Substitutions in a minibinder against a CsbD family protein

Target, a CsbD family protein from Pseudonocardiales (possibly a single domain of it): MGSAEEAKGKLKEAAGSVTGSDDLRKEGHAQQRKGQQEQKAAEARATADEHERQAESAEHAERNHQGT

Starting binder, 94 residues: STERLLNEILQEVYNNRGSPRKILRLAKKRLKRPGLSKAVKLLLRMTIIVAEAIPKYSKAEVEEVIDTAFKILVKHGLKKYAIRFKRIMLMVIN

In silico complex, binder last:
């Protein structure tokens, strides 16, 4: 999943901080933010999918209620 | 010495391979000590981040995190310790 990018970014940022490499630190920070954005996008998709299932279930239940 | 501490850290991680939380705590405690070499700090920081990742991500995702930590350790001159680190962390998630 895209969230592993955040952890990989943390590794690079920490290594850059320990070794004094600004390039590695900045690369790690960018990778962290990419992973955070990917996680937010995945959460938004899951929420949208759940709402669609709930709407379908409500519509189905309403149809069945009319048939009694 | 640096070499002694690197070996001690890896042995401690191995001894606690059944508990990512204990690994995290021991690594954080060691990192608070003054006077640590860059190599020791690097190993501890890699250990902490991998241990934090284990409960958050799938096994396959954590394997990617472990591999990234391995490559960083190799790049910074710690190849034999990186090999042990990767083997131990793969045991932790198995």
């Amino acid at each position: 999943m895209g969230s592993a990018e955040e952890a990989k970014g943390k590794l690079k940022e920490a290594a850059g901080s320990v070794t004094g490499s600004d390039d590695l630190r900045k690369e790690g920070h960018a990778q962290q933010r990419k992973g955070q954005q990917e996680q937010k996008a995945a959460e938004a998709r899951a929420t949208a999918d759940e709402h669609e299932r709930q709407a379908e279930s409500a519509e189905h239940a309403e149809r069945n209620h009319q048939g009694t | 010495s640096t070499e002694r501490l690197l070996n001690e850290i890896l042995q401690e991680v191995y001894n606690n391979r059944g508990s990512p939380r204990k690994i995290l705590r021991l690594a954080k405690k060691r990192l608070k000590r003054p006077g640590l070499s860059k190599a020791v700090k690097l190993l501890l920081r890699m250990t902490i981040i991998v241990a934090e990742a284990i409960p958050k991500y799938s096994k396959a995702e954590v394997e990617e995190v472990i591999d990234t930590a391995f490559k960083i350790l190799v790049k910074h001159g710690l190849k034999k310790y990186a090999i042990r680190f990767k083997r131990i962390m793969l045991m932790v998630i198995n």

The site lay along the target's N-terminal helix, where the small or nonpolar A4, A7, L11, A14, A15 and V18 were flanked by lysines K8, K10 and K12. The binder met it with its third and fourth helices and the loop between them. Below, residues numbered under 30 belong to the target and the rest to the binder.

Nothing was measured in a lab: all structures were predicted, and each effect was judged by a computed score for the interface. Each mutant was built on and compared with the reference, the best design up to that point.

L42F+E64I changed a leucine resting on target A15 and a glutamate salt-bridged to target K8. The mutant was far inferior by the score, and no reliable complex was predicted. Crowding at A15 or loss of the charge pair could have been responsible.

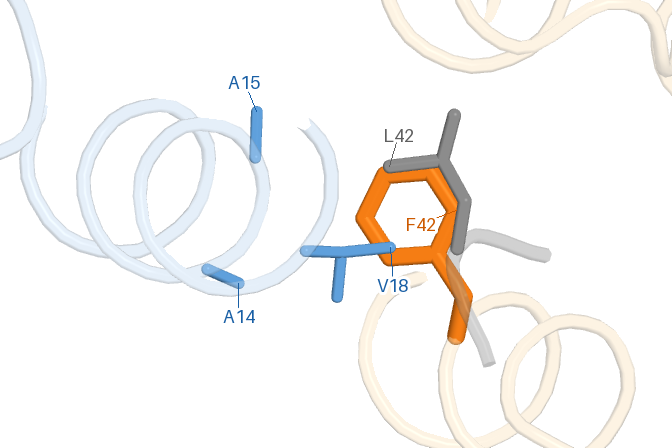
L42F near target A14, A15 and V18, with the old side chain gray, the new one orange and target residues blue. Dashes in these pictures mark polar contacts in a single prediction; the discussion ignores those that don't recur across predictions.

H76N+R84K altered a histidine lying against target T19 and an arginine with no lasting target contact. The score was essentially unchanged. N76 only grazed T19 and K84 stayed off the target, which suggested that the histidine's contact had been worth little.

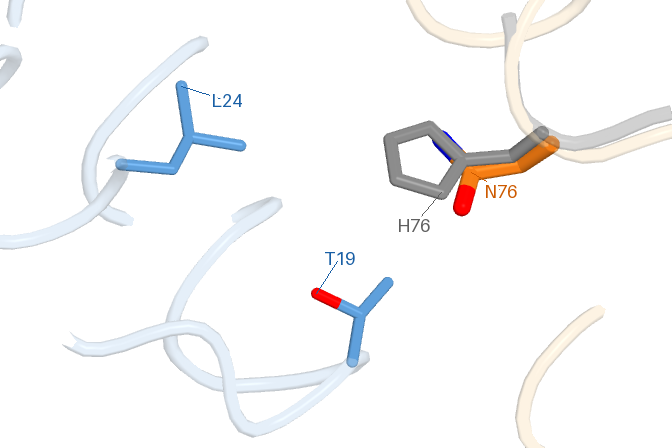
H76N with target T19 and L24.

In A53M+E61V+A69W, A53 had skimmed target A7, E61 had leaned on A4, and A69 had sat against L11. By the score this mutant was far inferior, with no dependable binding mode. Two alanines had grown large at close quarters with the target, so a clash was plausible, though no substitution could be singled out.

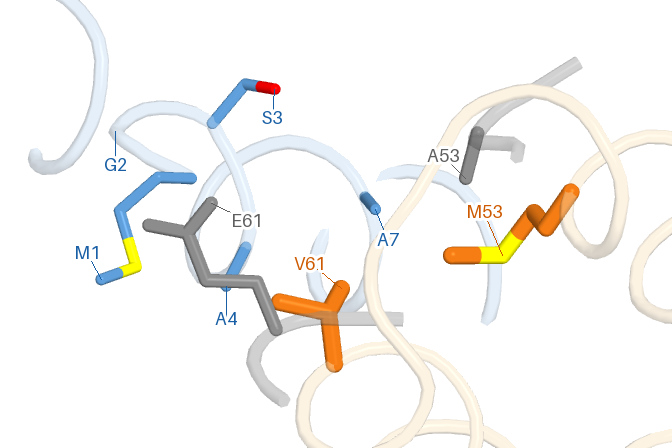
E61V and A53M beside target M1 to A4 and A7.

E61F alone replaced the fourth-helix glutamate next to target A4. It proved inferior by the score. The phenylalanine still met A4 but found no further partner, so this edge of the site probably offered little to bury a large ring.

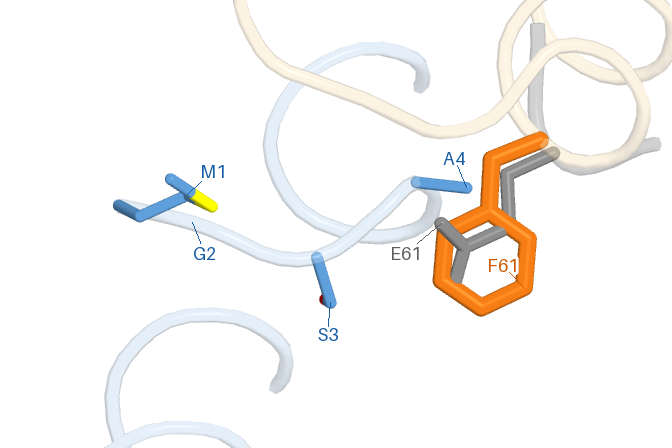
E61F with target M1 to A4.

R45L+A69W+I72E affected the residues touching target A14 (R45), L11 (A69), and both L11 and K12 (I72). The result was far inferior by the score, and the binder could not be placed with confidence. Either a charge or a bulky tryptophan beside the nonpolar L11 could have disrupted packing. A69W had now appeared in two such mutants, but never alone.

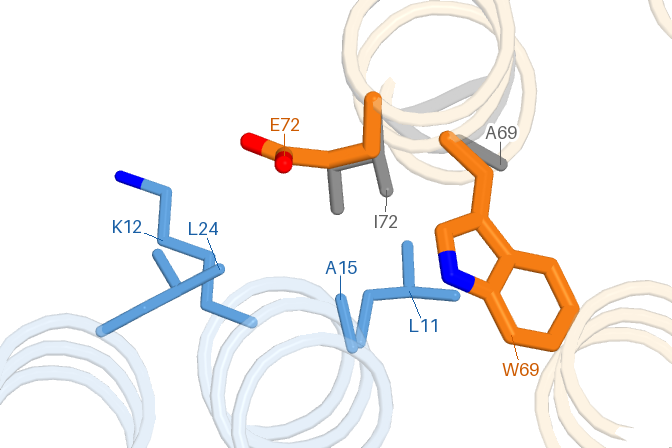
I72E and A69W among target L11, K12, A15 and L24.

H76F exchanged the histidine at target T19 for phenylalanine. This mutant was superior by the score and became the reference. F76 kept T19 and also reached target L24. A nonpolar ring likely suited the threonine methyl and the leucine better than the more polar histidine or asparagine had.

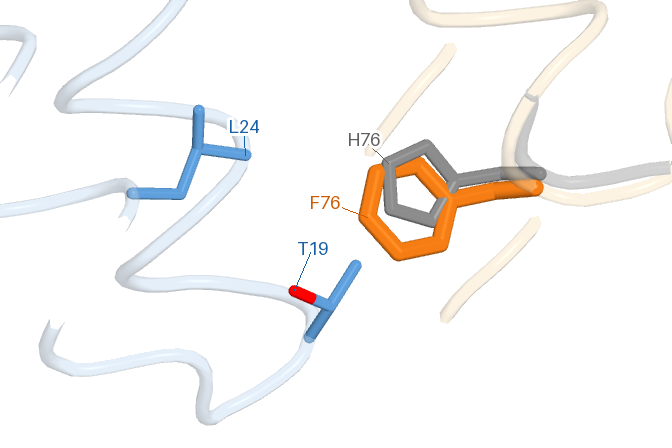
H76F with target T19 and L24.

K38G+I49R+E64K changed K38, by then only brushing target V18 and T19, along with I49, which lay on K10 and L11, and E64, the partner of K8. The score rated it inferior. G38 hardly touched V18, R49 kept the isoleucine's partners, and K64 lost the salt bridge. New contacts elsewhere (R45 with V18, M46 with A15, Y57 with G2) did not compensate. Placing two positive charges beside target lysines was a likely cost.

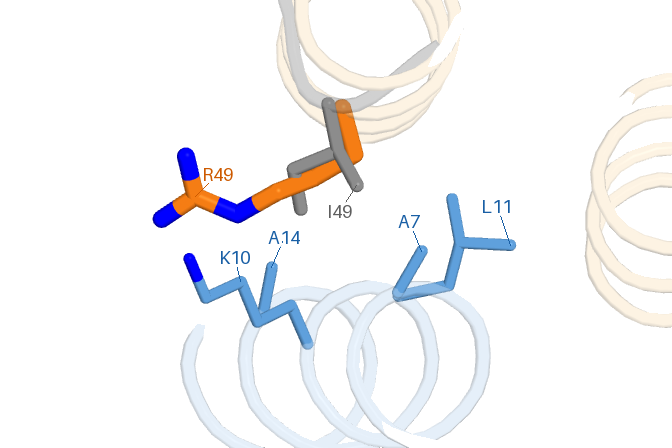
I49R near target A7, K10, L11 and A14.

R45Y+I72V+F76A replaced the arginine on target A14, the isoleucine spanning L11, K12 and A15, and the phenylalanine on T19 and L24. It came out inferior by the score. Y45 added V18, and K38 and Y57 picked up V18 and G2 respectively, but V72 retained only A15 and A76 had no stable contact. Shortening two fourth-helix side chains probably gave up more nonpolar packing than was gained.

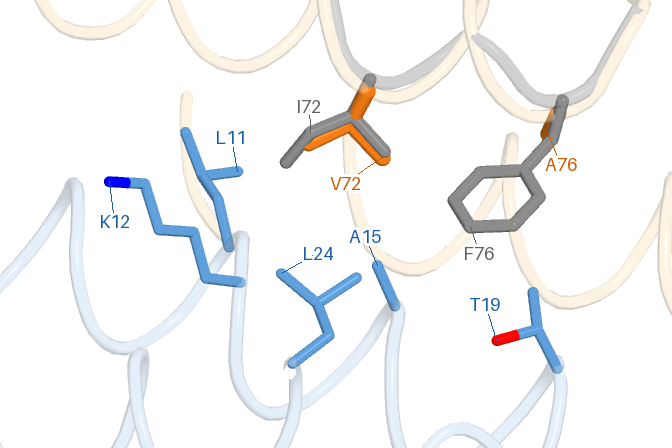
I72V and F76A facing target L11, K12, A15, T19 and L24.

In L42W+K56M+S58L, L42 had rested on target A15, K56 had sat near the like-charged K10, and S58 had made no persistent contact. The mutant was far inferior by the score and yielded no credible complex, so any benefit from removing the repulsion was hidden. Together with L42F, it hinted that position 42 lacked room for an aromatic ring, although both came with other substitutions.

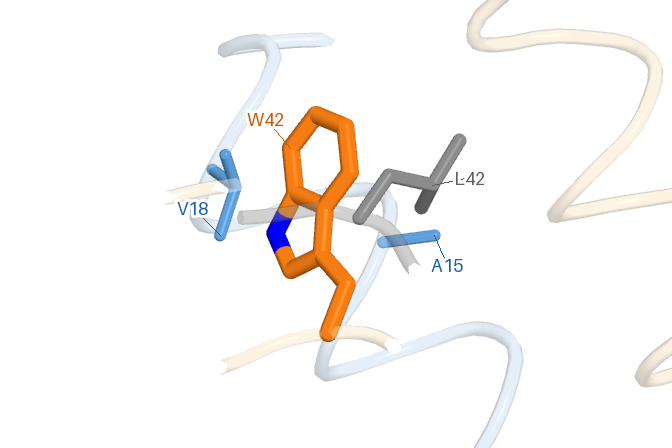
L42W beside target A15 and V18.

I49M+V65S changed two branched residues at target L11, with I49 also touching K10 and V65 also touching A7. By the score, the pair was inferior. M49 kept both partners, while S65 barely reached A7, K8 and L11. Elsewhere L42 gained T19, M46 gained A15, R45 moved from A14 to V18, K41 lost V18 and Y57 lost A4. The small, polar serine may have supported the helix poorly and let it shift.

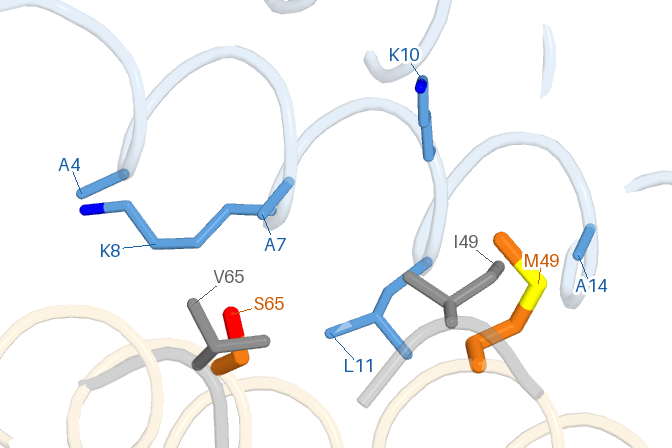
I49M and V65S with target A4, A7, K8, K10, L11 and A14.

K38R+V65Q replaced the lysine at the fringe of target V18 and T19 and the valine on A7 and L11. This too was inferior by the score. R38 lay against T19 and hydrogen-bonded to its backbone, while Q65 held only A7. A second setback involving a polar residue at 65 suggested that this position preferred a nonpolar one.

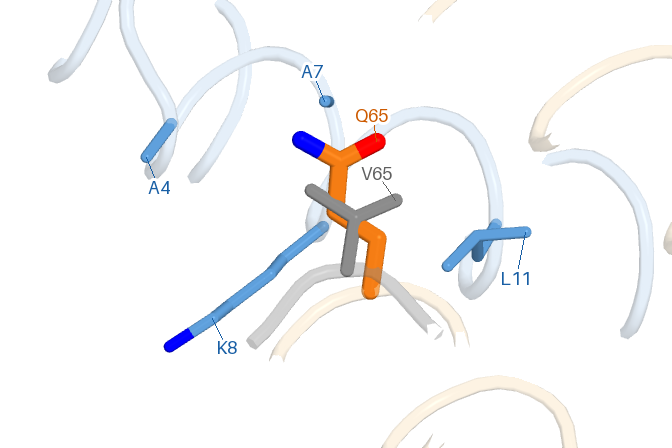
V65Q near target A4, A7, K8 and L11.

Y57F+E64L+F76M altered the loop tyrosine covering target S3, A4 and A7, the glutamate paired with K8, and the ring on T19 and L24. The score placed it as far inferior, and the prediction settled on no trustworthy arrangement. Losing the salt bridge and the F76 ring together may have been too much, and the part played by Y57F was unclear.

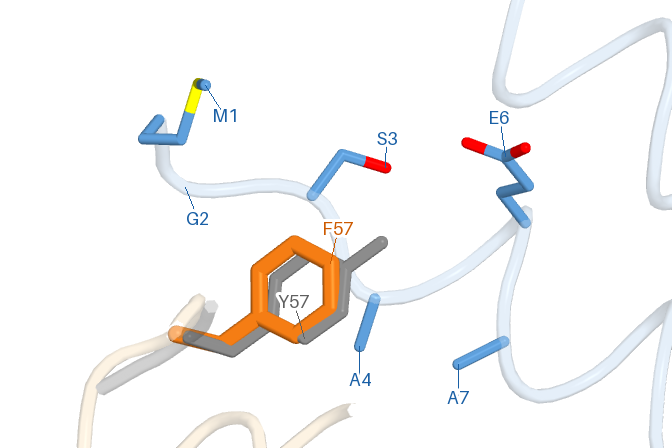
Y57F with target M1 to A4, E6 and A7.

E61Q removed the charge from the residue beside target A4. It was level with the reference by the score and was not kept. Q61 made only glancing contact with G2, S3 and A4, so neither the charge nor close packing seemed essential there.

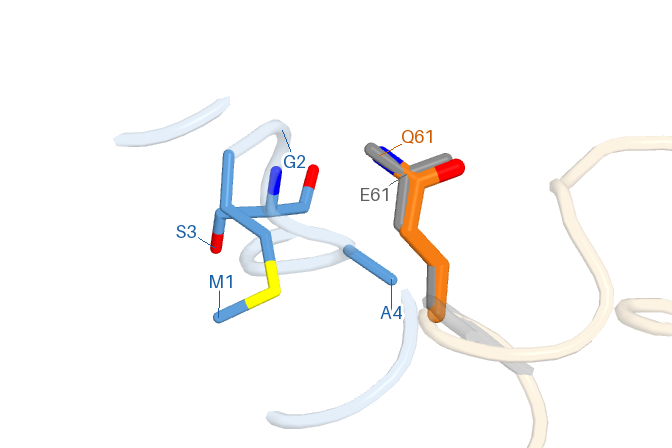
E61Q with target M1 to A4.

Y57H put a smaller ring in place of the tyrosine on target S3, A4 and A7. The score hardly moved, and the reference stood. H57 touched only S3 but formed a hydrogen bond to it, which may have offset the lost packing.

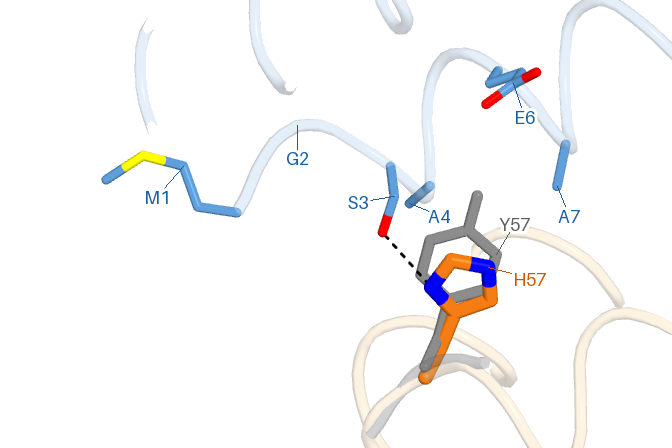
Y57H near target M1 to A4, E6 and A7.

Y57V+E61N shortened both that tyrosine and the glutamate on target A4. Superior by the score, this mutant became the reference. V57 lay against S3 and A4, N61 touched A4, and V65 gained A4 while losing L11. Smaller side chains may have let the start of the target helix settle more comfortably, but the contacts did not clearly explain the gain or assign it to either substitution.

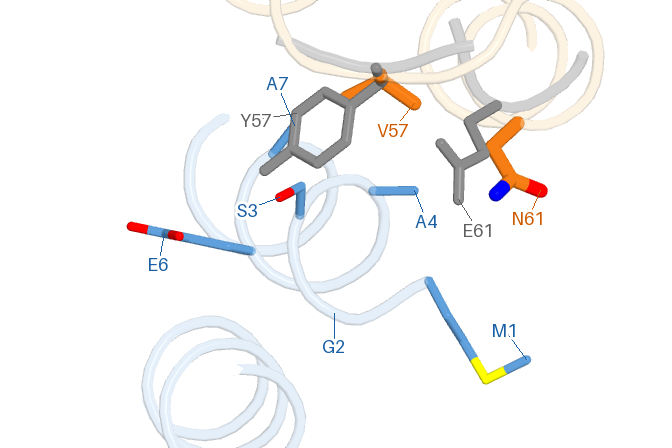
Y57V and E61N around target M1 to A4, E6 and A7.

In M46Q+V50M+V92I, M46 had pressed on target L11, V50 had scarcely reached it, and V92 had made no regular target contact. The mutant was superior by the score and was carried forward. Q46 stayed against L11 and added a hydrogen bond to its backbone, the longer M50 now packed on L11, and I92 remained off the target. V65 gained K8 and T68 gained K12, while N61 lost A4. A closer fit around L11 was the likely reason, although the three substitutions were not tested separately.

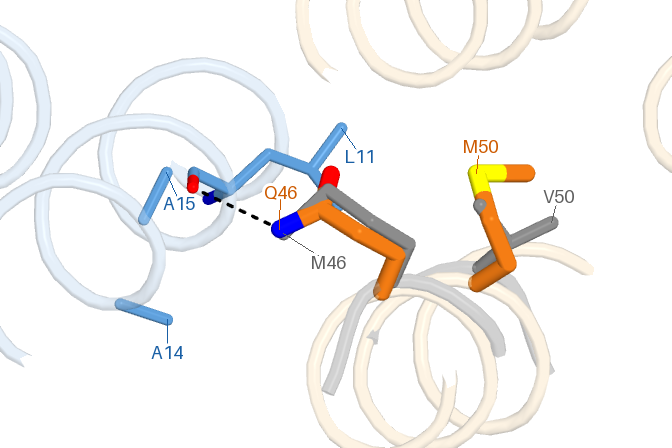
M46Q and V50M with target L11, A14 and A15.

The best design overall carried M46Q+V50M+Y57V+E61N+F76 in place of H76, together with V92I. It was far superior to the starting binder by the score, and its interface was predicted with confidence.

Final binder: STERLLNEILQEVYNNRGSPRKILRLAKKRLKRPGLSKAVKLLLRQTIIMAEAIPKVSKANVEEVIDTAFKILVKFGLKKYAIRFKRIMLMIIN

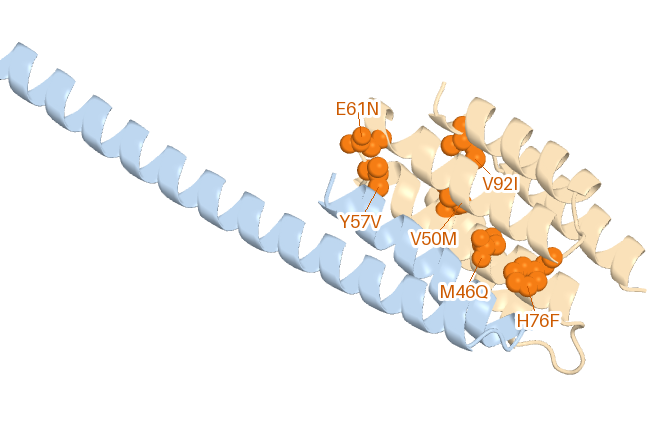
The final complex, with the target pale blue, the binder pale orange and side chains that differ from the start as orange spheres.

The predictions favored a binder that enclosed target L11 with Q46, I49, M50, T68, A69 and I72, a mostly nonpolar set with one amide bonding to the target backbone. Toward one end of the helix, K41, L42 and R45 covered target V18, A15 and A14, and a nonpolar ring at 76 reached T19 and L24, the only gain traced to a single substitution. At the other end, compact residues at 57 and 61 did well as a pair, alongside a nonpolar V65. An acidic residue at 64 paired with target K8, and every mutant lacking it was inferior, though each carried other changes.

The predictions disfavored phenylalanine at 61. Less certainly, because the substitutions came in combinations, they also argued against aromatic rings at 42 or 69, polar residues at 65, a shorter or charged residue at 72, and added positive charge facing target K8 and K10.